Designing a minibinder against a DUF2147 domain-containing protein

How can a small protein hold a surface that is greasy in one spot and charged all around it? The target, a DUF2147 domain-containing protein from unclassified Limnohabitans, offers exposed aromatic and aliphatic side chains on its strands, flanked by arginines and acidic loops. Covering nonpolar groups releases water, but covering a charge is costly unless it gains a partner. All structures and binding effects described here are computed predictions, and none is a measurement.

Target sequence: MLSWRAFFVASVMSGAVLAAHAQMTPVGLWRTIDDDTGEARAEIDIVERQGVLFGRVAKSLDPDPKAVKTCDDCKDDRKGQAIVGMEIIRGVRYEPDDKRWGGGGKILDPENGKEYTVRMVPLDGGKRLQLRGYIGPFYRTQIWQRIQ

Starting binder, 77 residues: QQKKKKNKRSMERYERAYERALERARAAAARGEDPREALRAEIQAAHEQLKEEDEGNRAEVDEEPFEELEREFLAQQ

Predicted starting complex, target first:
Amino acid sequence: MLSWRAFFVASVMSGAVLAAHAQMTPVGLWRTIDDDTGEARAEIDIVERQGVLFGRVAKSLDPDPKAVKTCDDCKDDRKGQAIVGMEIIRGVRYEPDDKRWGGGGKILDPENGKEYTVRMVPLDGGKRLQLRGYIGPFYRTQIWQRIQ
Amino acid sequence: QQKKKKNKRSMERYERAYERALERARAAAARGEDPREALRAEIQAAHEQLKEEDEGNRAEVDEEPFEELEREFLAQQ
């Protein structure tokens, strides 16, 4: 096996692979779209730490001045904390056999303090994110729009 | 009043329906029946009932979680 083969792999990864990872990943800044109303609700910043994805509410887009601003019904370290800045997505891992992000990861609804198992699939070259929240076999789907 | 609480109670009702389905699947297994068939039947019936009762319901049913639950059932045998 010749060493110049590794040289080709390194050249390919310098530009195109980085752009593909930034696009075909849940990592990034996302605008959420409520699946009941079609309204934008928040901007979520998803980051990777040591192969695990976490998401924080970067901004509220809810126009209601009476909208809930703290998670009073949360059961863990988030109880009573401000929703803007809150880590609502935790523990999401890539599942290579299924080509999706999930792996037992959870998403919190800060309005009711409940967590749901979450699965994510980048769509349209990473411009959109299919997000599914589960209660047992029941699920609802949202399509989030990439901002960054 | 009823409209304002509709969405909150919808999610709680799905959670309760799932819990009941698990209980009935365990009972079926205890009788030597196929718990997967019992689970599916209960989930489908609950989904149909909740769709009728909850106008605008967006919830769907995924078969993959049933396979995961079945494996967990068998591992506990």

The binder has three helices and a short strand, which pairs with the target's backbone at Tyr139. Its first two helices meet the target's Ile135, Gly136, Pro137 and Phe138, while its third lies near the target's Tyr134, Arg100 and Arg119. Each variant is made from the running best, initially this design, and every substitution is in the binder.

The Asn57→Gly mutant is expected to bind the target more avidly than the running best. Neither residue at this loop position makes steady contact with the target. Elsewhere, the binder's Ala46 and Leu50 now pack against the target's Phe138, and its Tyr14 against the target's Arg140. Glycine permits unusual backbone angles, so it may let the loop settle and the neighbouring helix draw closer. Gly57 is carried forward.

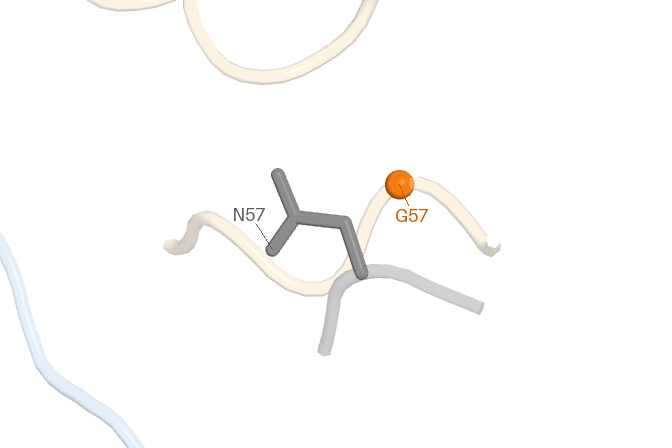
Asn57→Gly, with the old binder laid onto the new pose and no target residue near enough to draw; close-ups show the old side chain in gray, the new in orange and target residues in blue. Here and below, any dashes link polar atoms that lie close in one sampled model; the text follows the consensus of the predictions, so the two can differ.

The Lys3→Tyr/Arg58→Gln/Val61→Gln/Glu64→Gln variant is predicted to bind less avidly than the running best. Tyr3, in the first helix, gains a hydrogen bond to the target's Asp34 and packing around it. However, Gln58 gives up a salt bridge to the target's Asp36, Gln61 no longer packs on its Phe138, and Gln64 replaces salt bridges to its Arg100 and Arg119 with hydrogen bonds to Asp98 and Arg100. The losses plausibly outweigh the gain, though no single substitution can be blamed.

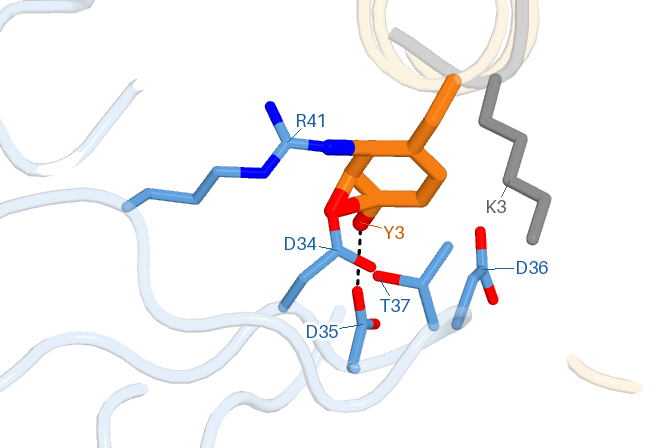
Lys3→Tyr beside the target's Asp34, Asp35, Asp36, Thr37 and Arg41.

As a variant of the running best, Glu60→Gly is predicted to be a weaker binder. This strand position keeps its backbone hydrogen bonding to the target's Tyr139 but loses side-chain packing there. The binder's Arg58 gains backbone pairing with the target's Thr141, while its His47 and Leu69 slip off the target's Phe138 and Pro137. In this setting, the lost packing may cost more than the added pairing returns.

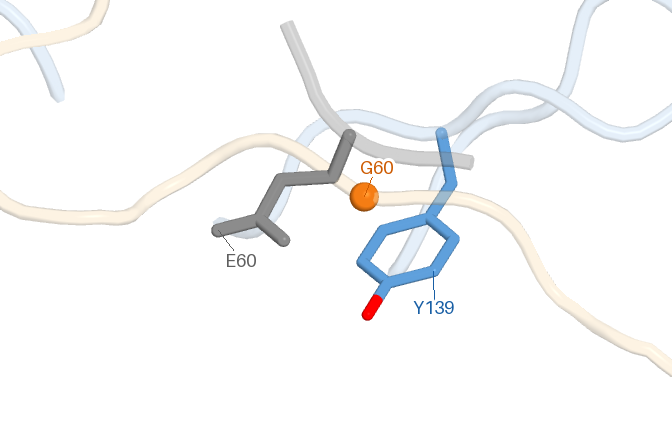
Glu60→Gly beside the target's Tyr139.

Glu64→Ile is predicted to disfavor complex formation. The glutamate, in the third helix, forms salt bridges with the target's Arg100 and Arg119, despite lying near its Asp98. Isoleucine packs on the target's Pro137 instead, and the binder's Phe66 loses its own contact with that proline. Neutral glutamine here was also part of a losing variant, so the arginines appear to favor an acidic partner.

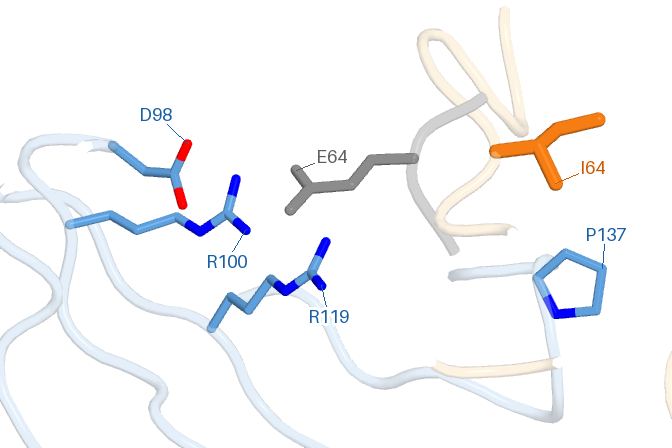
Glu64→Ile with the target's Asp98, Arg100, Arg119 and Pro137.

Following Pro65→Met, predicted affinity increases relative to the running best. Both residues pack on the target's Tyr134 from the third helix, but methionine is longer and more flexible. New salt bridges join the binder's Glu68 to the target's Arg119 and the binder's Lys4 to the target's Glu111, although some packing on Phe138 is lost. Methionine may let the helix sit more comfortably against the target. Met65 joins Gly57 in the running best.

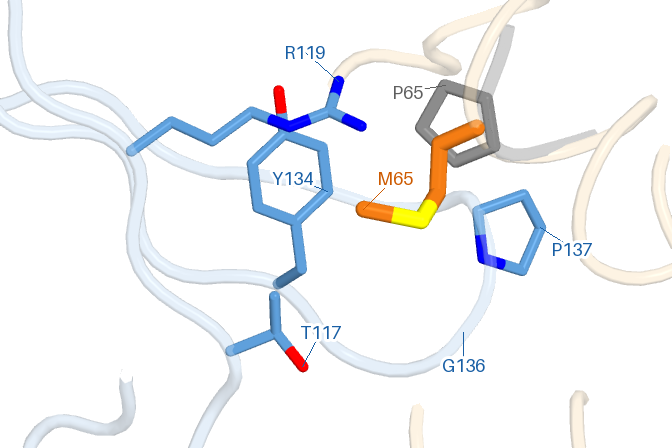
Pro65→Met with the target's Thr117, Arg119, Tyr134, Gly136 and Pro137.

The Phe66→Trp mutant is expected to bind less avidly than the running best. Either ring packs on the target's Pro137 from the third helix. The first helix picks up contacts, but the salt bridge between the binder's Glu68 and the target's Arg119 disappears. The larger indole may nudge its helix out of place, though the local contacts do not show why it fares worse.

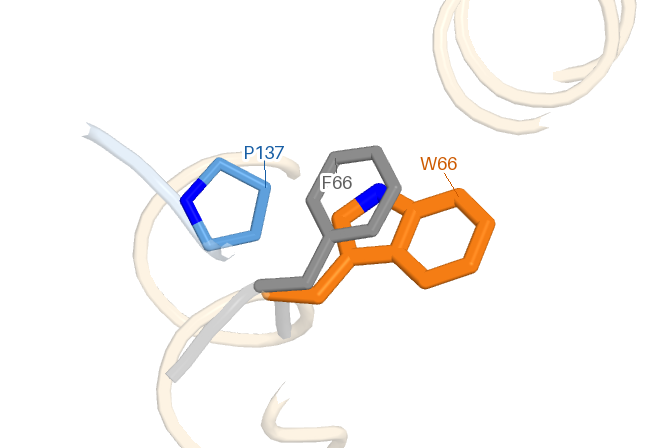
Phe66→Trp beside the target's Pro137.

The Asn7→Gln variant is predicted to bind about as well as the running best. Asn7, in the first helix, hydrogen bonds to the target's Arg140, whereas glutamine only grazes that arginine and the nearby aspartates. A hydrogen bond that competes with water often yields little, which may apply here. Asn7 stays.

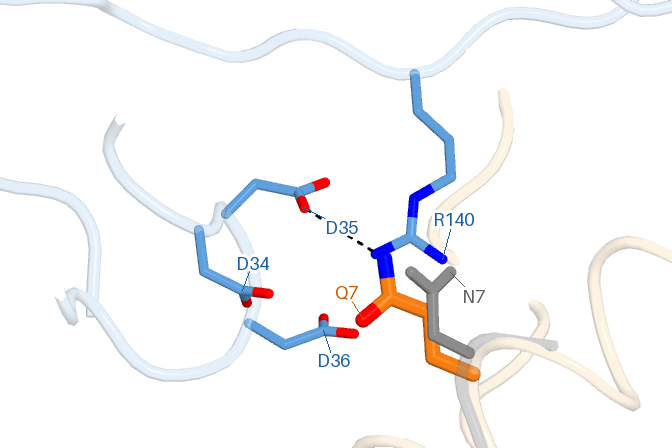
Asn7→Gln near the target's Asp34, Asp35, Asp36 and Arg140.

Asn7→Thr is expected to be as effective a binder as the running best. Threonine exchanges the hydrogen bond to the target's Arg140 for one to its Asp36. The position seems indifferent to which polar partner it finds, and the running best is unchanged.

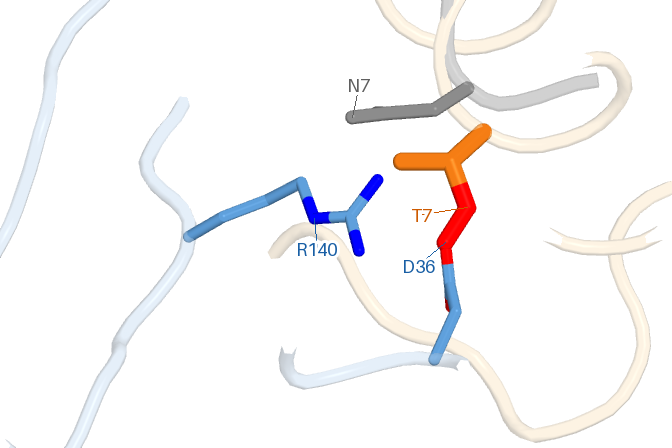
Asn7→Thr with the target's Asp36 and Arg140.

As modelled, Gln2→Arg/Lys8→Gln/Tyr18→His/Glu60→Gly leaves complex formation unaffected. In the first helix, Arg2 makes no steady contact and Gln8 hydrogen bonds to the target's Glu111. His18 touches the target's Ile135, Gly136 and Phe138, where tyrosine touched Gly136 and Pro137. Gly60 again sheds packing on the target's Tyr139 while the binder's Arg58 pairs with Thr141. Since Gly60 alone was unfavorable in an earlier design, something here may offset it. The set is not retained.

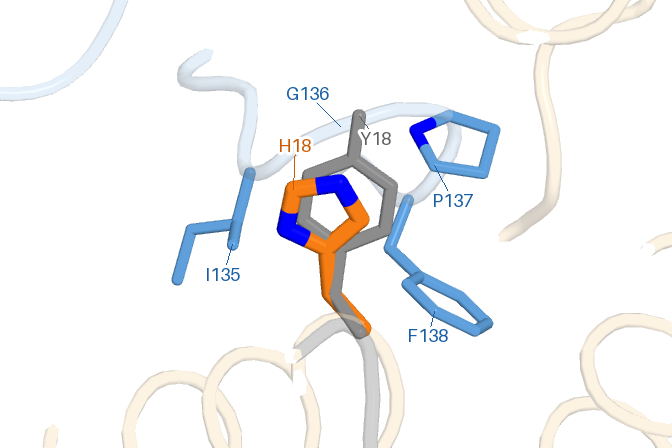
Tyr18→His with the target's Ile135, Gly136, Pro137 and Phe138.

With Glu15→Ile, computed affinity falls below that of the running best. From the first helix, glutamate packs on the target's Lys114 and Ile135 and forms a salt bridge with the lysine. Isoleucine preserves the packing but cannot pair with the charge. The salt bridge therefore seems to matter, and extra nonpolar contacts elsewhere do not make up for it.

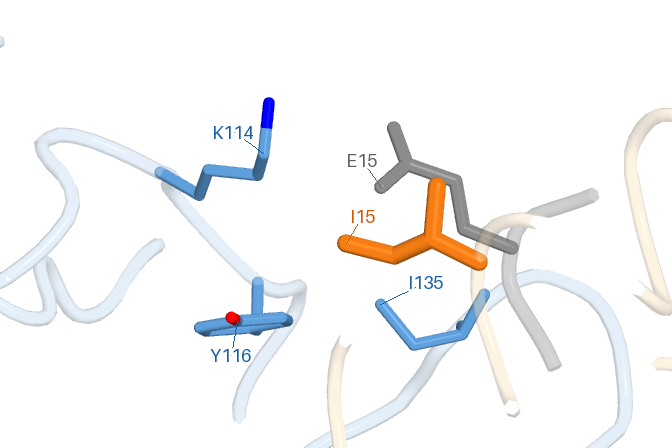
Glu15→Ile with the target's Lys114, Tyr116 and Ile135.

The Phe66→Asp mutant is expected to bind far less avidly than the running best. Phenylalanine covers the target's Pro137, whereas aspartate makes no steady contact. Aromatic rings stack well against proline, and a small carboxylate offers no comparable surface. Taken with the tryptophan result, this suggests a need for a nonpolar side chain of about phenylalanine's size.

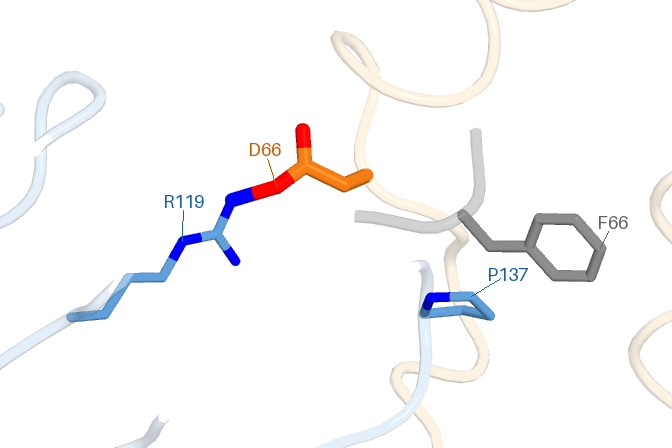
Phe66→Asp near the target's Arg119 and Pro137.

The Lys8→Gln variant is predicted to bind about as well as the running best. Both side chains merely brush the target's Glu111, so removing the positive charge probably sacrifices little. Lys8 remains in the running best.

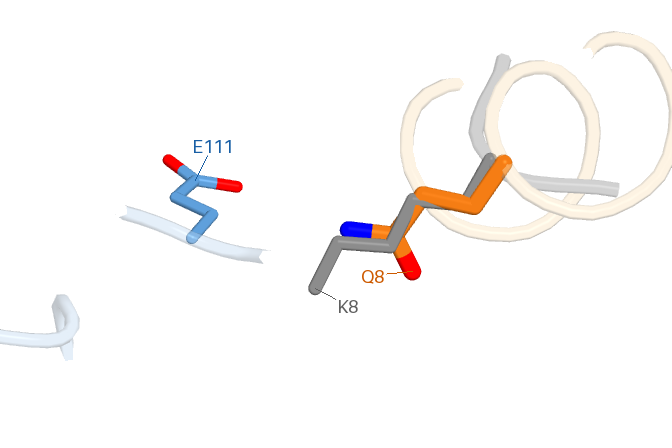
Lys8→Gln near the target's Glu111.

Lys8→Leu/Tyr18→Leu/Gln49→Glu/Met65→Pro is predicted to be a weaker binder than the running best. Leu8 and Glu49 make no steady contact, Leu18 packs on the target's Ile135, Pro137 and Phe138, and Pro65 touches its Tyr134 and Pro137. The pose shifts, and salt bridges are lost from the binder's Glu68 to the target's Arg119 and from the binder's Lys4 to the target's Asp62. Undoing the favorable methionine may contribute, but the substitutions cannot be separated.

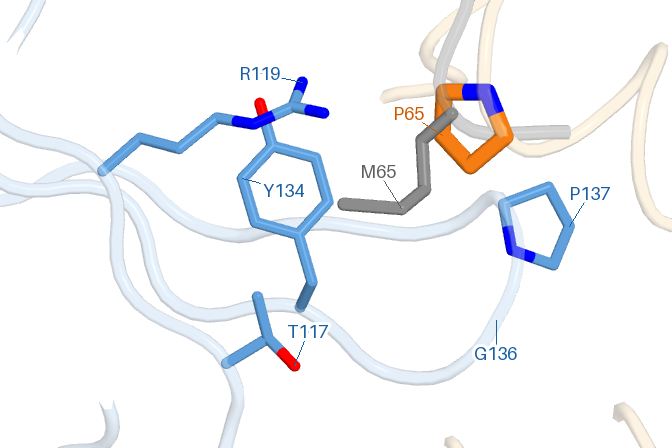
Met65→Pro with the target's Thr117, Arg119, Tyr134, Gly136 and Pro137.

Asp62→Leu is expected to disfavor complex formation severely. The binder's Asp62, in the loop after its strand, forms a salt bridge with the target's Arg119, hydrogen bonds to its Tyr134, packs on Tyr134 and Tyr139, and pairs backbone to backbone with Pro137. With leucine, no reliable placement of the binder emerges, so the new contacts cannot be read. The aspartate probably anchors this region through polar interactions that leucine's side chain cannot make.

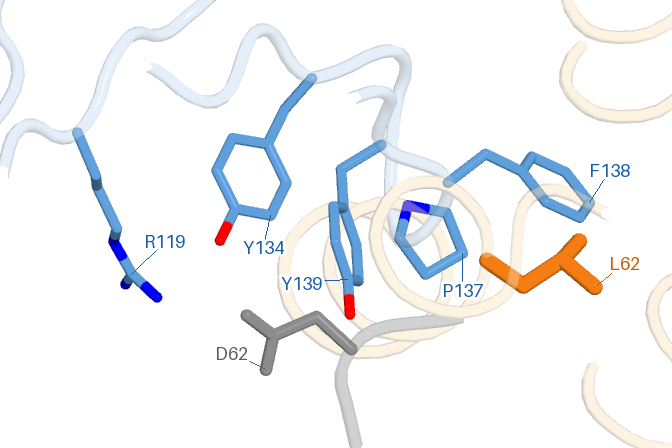
Asp62→Leu, with the variant laid onto the earlier design's pose, beside the target's Arg119, Tyr134, Pro137, Phe138 and Tyr139.

After Lys8→Gln/Tyr18→His/His47→Leu/Glu60→Gly, predicted affinity increases over the running best. Gln8 only skims the target, and Gly60 keeps the backbone pairing with its Tyr139. His18 spans the target's Ile135 through Phe138. In the second helix, Leu47 packs on Phe138 as histidine did, now joined by the binder's Ala46 and Leu50. A more nonpolar pocket for that ring may outweigh the lost hydrogen bond from the binder's Asp62 and salt bridge from its Glu68. Leu47 is a tempting explanation, but the similar, neutral set also carried Arg2, so leucine's effect is not isolated. All four substitutions are carried forward.

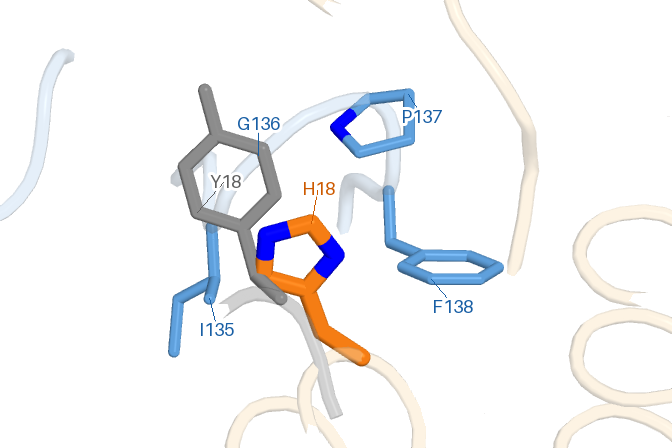
Tyr18→His against the target's Ile135, Gly136, Pro137 and Phe138.

The Asn7→Gln mutant of this new running best is expected to bind just as its parent does. Asn7 now hydrogen bonds to the target's Asp34, and glutamine makes no steady contact. Once again a hydrogen bond from this position appears dispensable, and Asn7 stays.

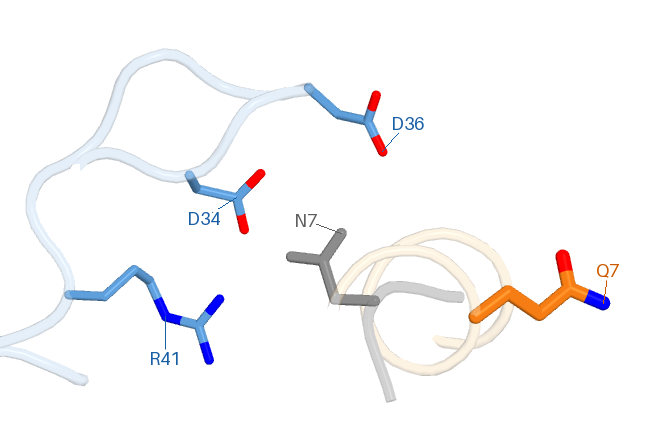
Asn7→Gln near the target's Asp34, Asp36 and Arg41.

The Ala59→Phe/Val61→Ala/Asp62→Thr/Glu64→Asp variant is predicted to bind far less avidly than the running best. Phe59 packs on the target's Arg140, Ala61 touches its Pro137 and Phe138, and Asp64 retains the salt bridges to Arg100 and Arg119. Thr62 keeps the backbone pairing but loses the salt bridge to Arg119, while the binder's His18 and Leu50 leave Phe138. The missing carboxylate at position 62 is a plausible cause, given the leucine result, though the other substitutions may share the cost.

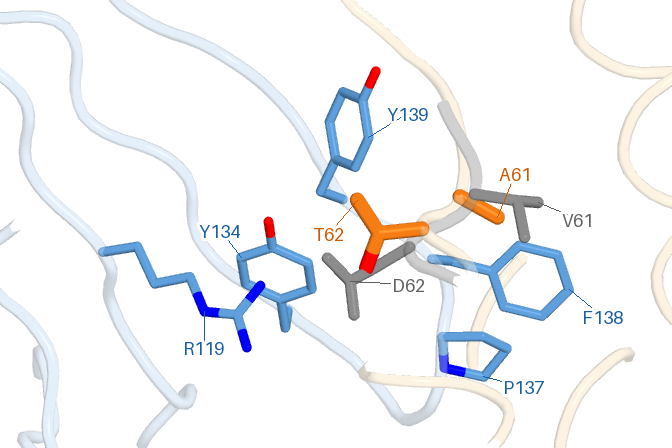
Asp62→Thr and Val61→Ala with the target's Arg119, Tyr134, Pro137, Phe138 and Tyr139.

Gly60→Tyr is expected to be a weaker binder than the running best. Tyrosine keeps the backbone pairing and adds packing on the target's Tyr139. However, the binder's Arg58 loses its hydrogen bonds to the target's Thr141, and its Asp54 loses a salt bridge to the target's Arg140. Position 60 seems to trade side-chain packing against the fit of the preceding loop, with a balance that depends on the rest of the design.

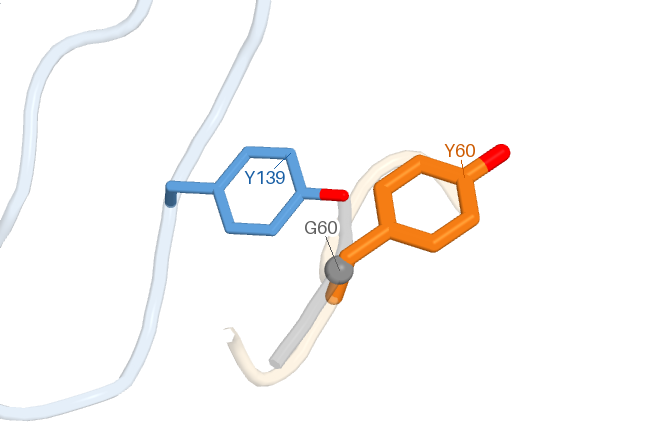
Gly60→Tyr beside the target's Tyr139.

The best design overall carries Lys8→Gln/Tyr18→His/His47→Leu/Asn57→Gly/Glu60→Gly/Pro65→Met. It is predicted to bind far better than the starting design, and its interface is modelled with confidence.

Final sequence: QQKKKKNQRSMERYERAHERALERARAAAARGEDPREALRAEIQAALEQLKEEDEGGRAGVDEEMFEELEREFLAQQ

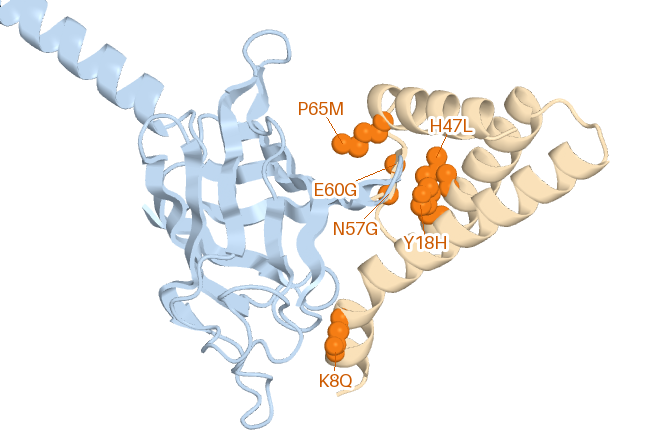
The whole final complex, with the target in pale blue, the binder in pale orange and side chains that differ from the start as orange spheres.

The predictions favor a binder that encloses the target's Pro137 and Phe138 with largely nonpolar side chains. The binder's His18, Ile43, Ala46, Leu47, Leu50 and Val61 surround the phenylalanine, while Phe66 and Leu69 cover the proline. Position 66 does better with phenylalanine than with a bulkier ring or an acid, and position 65 does better with methionine than proline beside the target's Tyr134.

Around this core, the predictions favor acids facing the target's positive charges: the binder's Asp62 against Arg119 above all, Glu64 against Arg100 and Arg119, and Glu15 against Lys114. Replacing these with hydrophobic residues is best avoided, even where packing survives. Backbone pairing with the target's Pro137, Tyr139 and Thr141 completes the interface. Glycine is favored at binder position 57, but at position 60 only in company with the other final substitutions. Positions 7 and 8 tolerate the polar alternatives tried and appear to contribute little.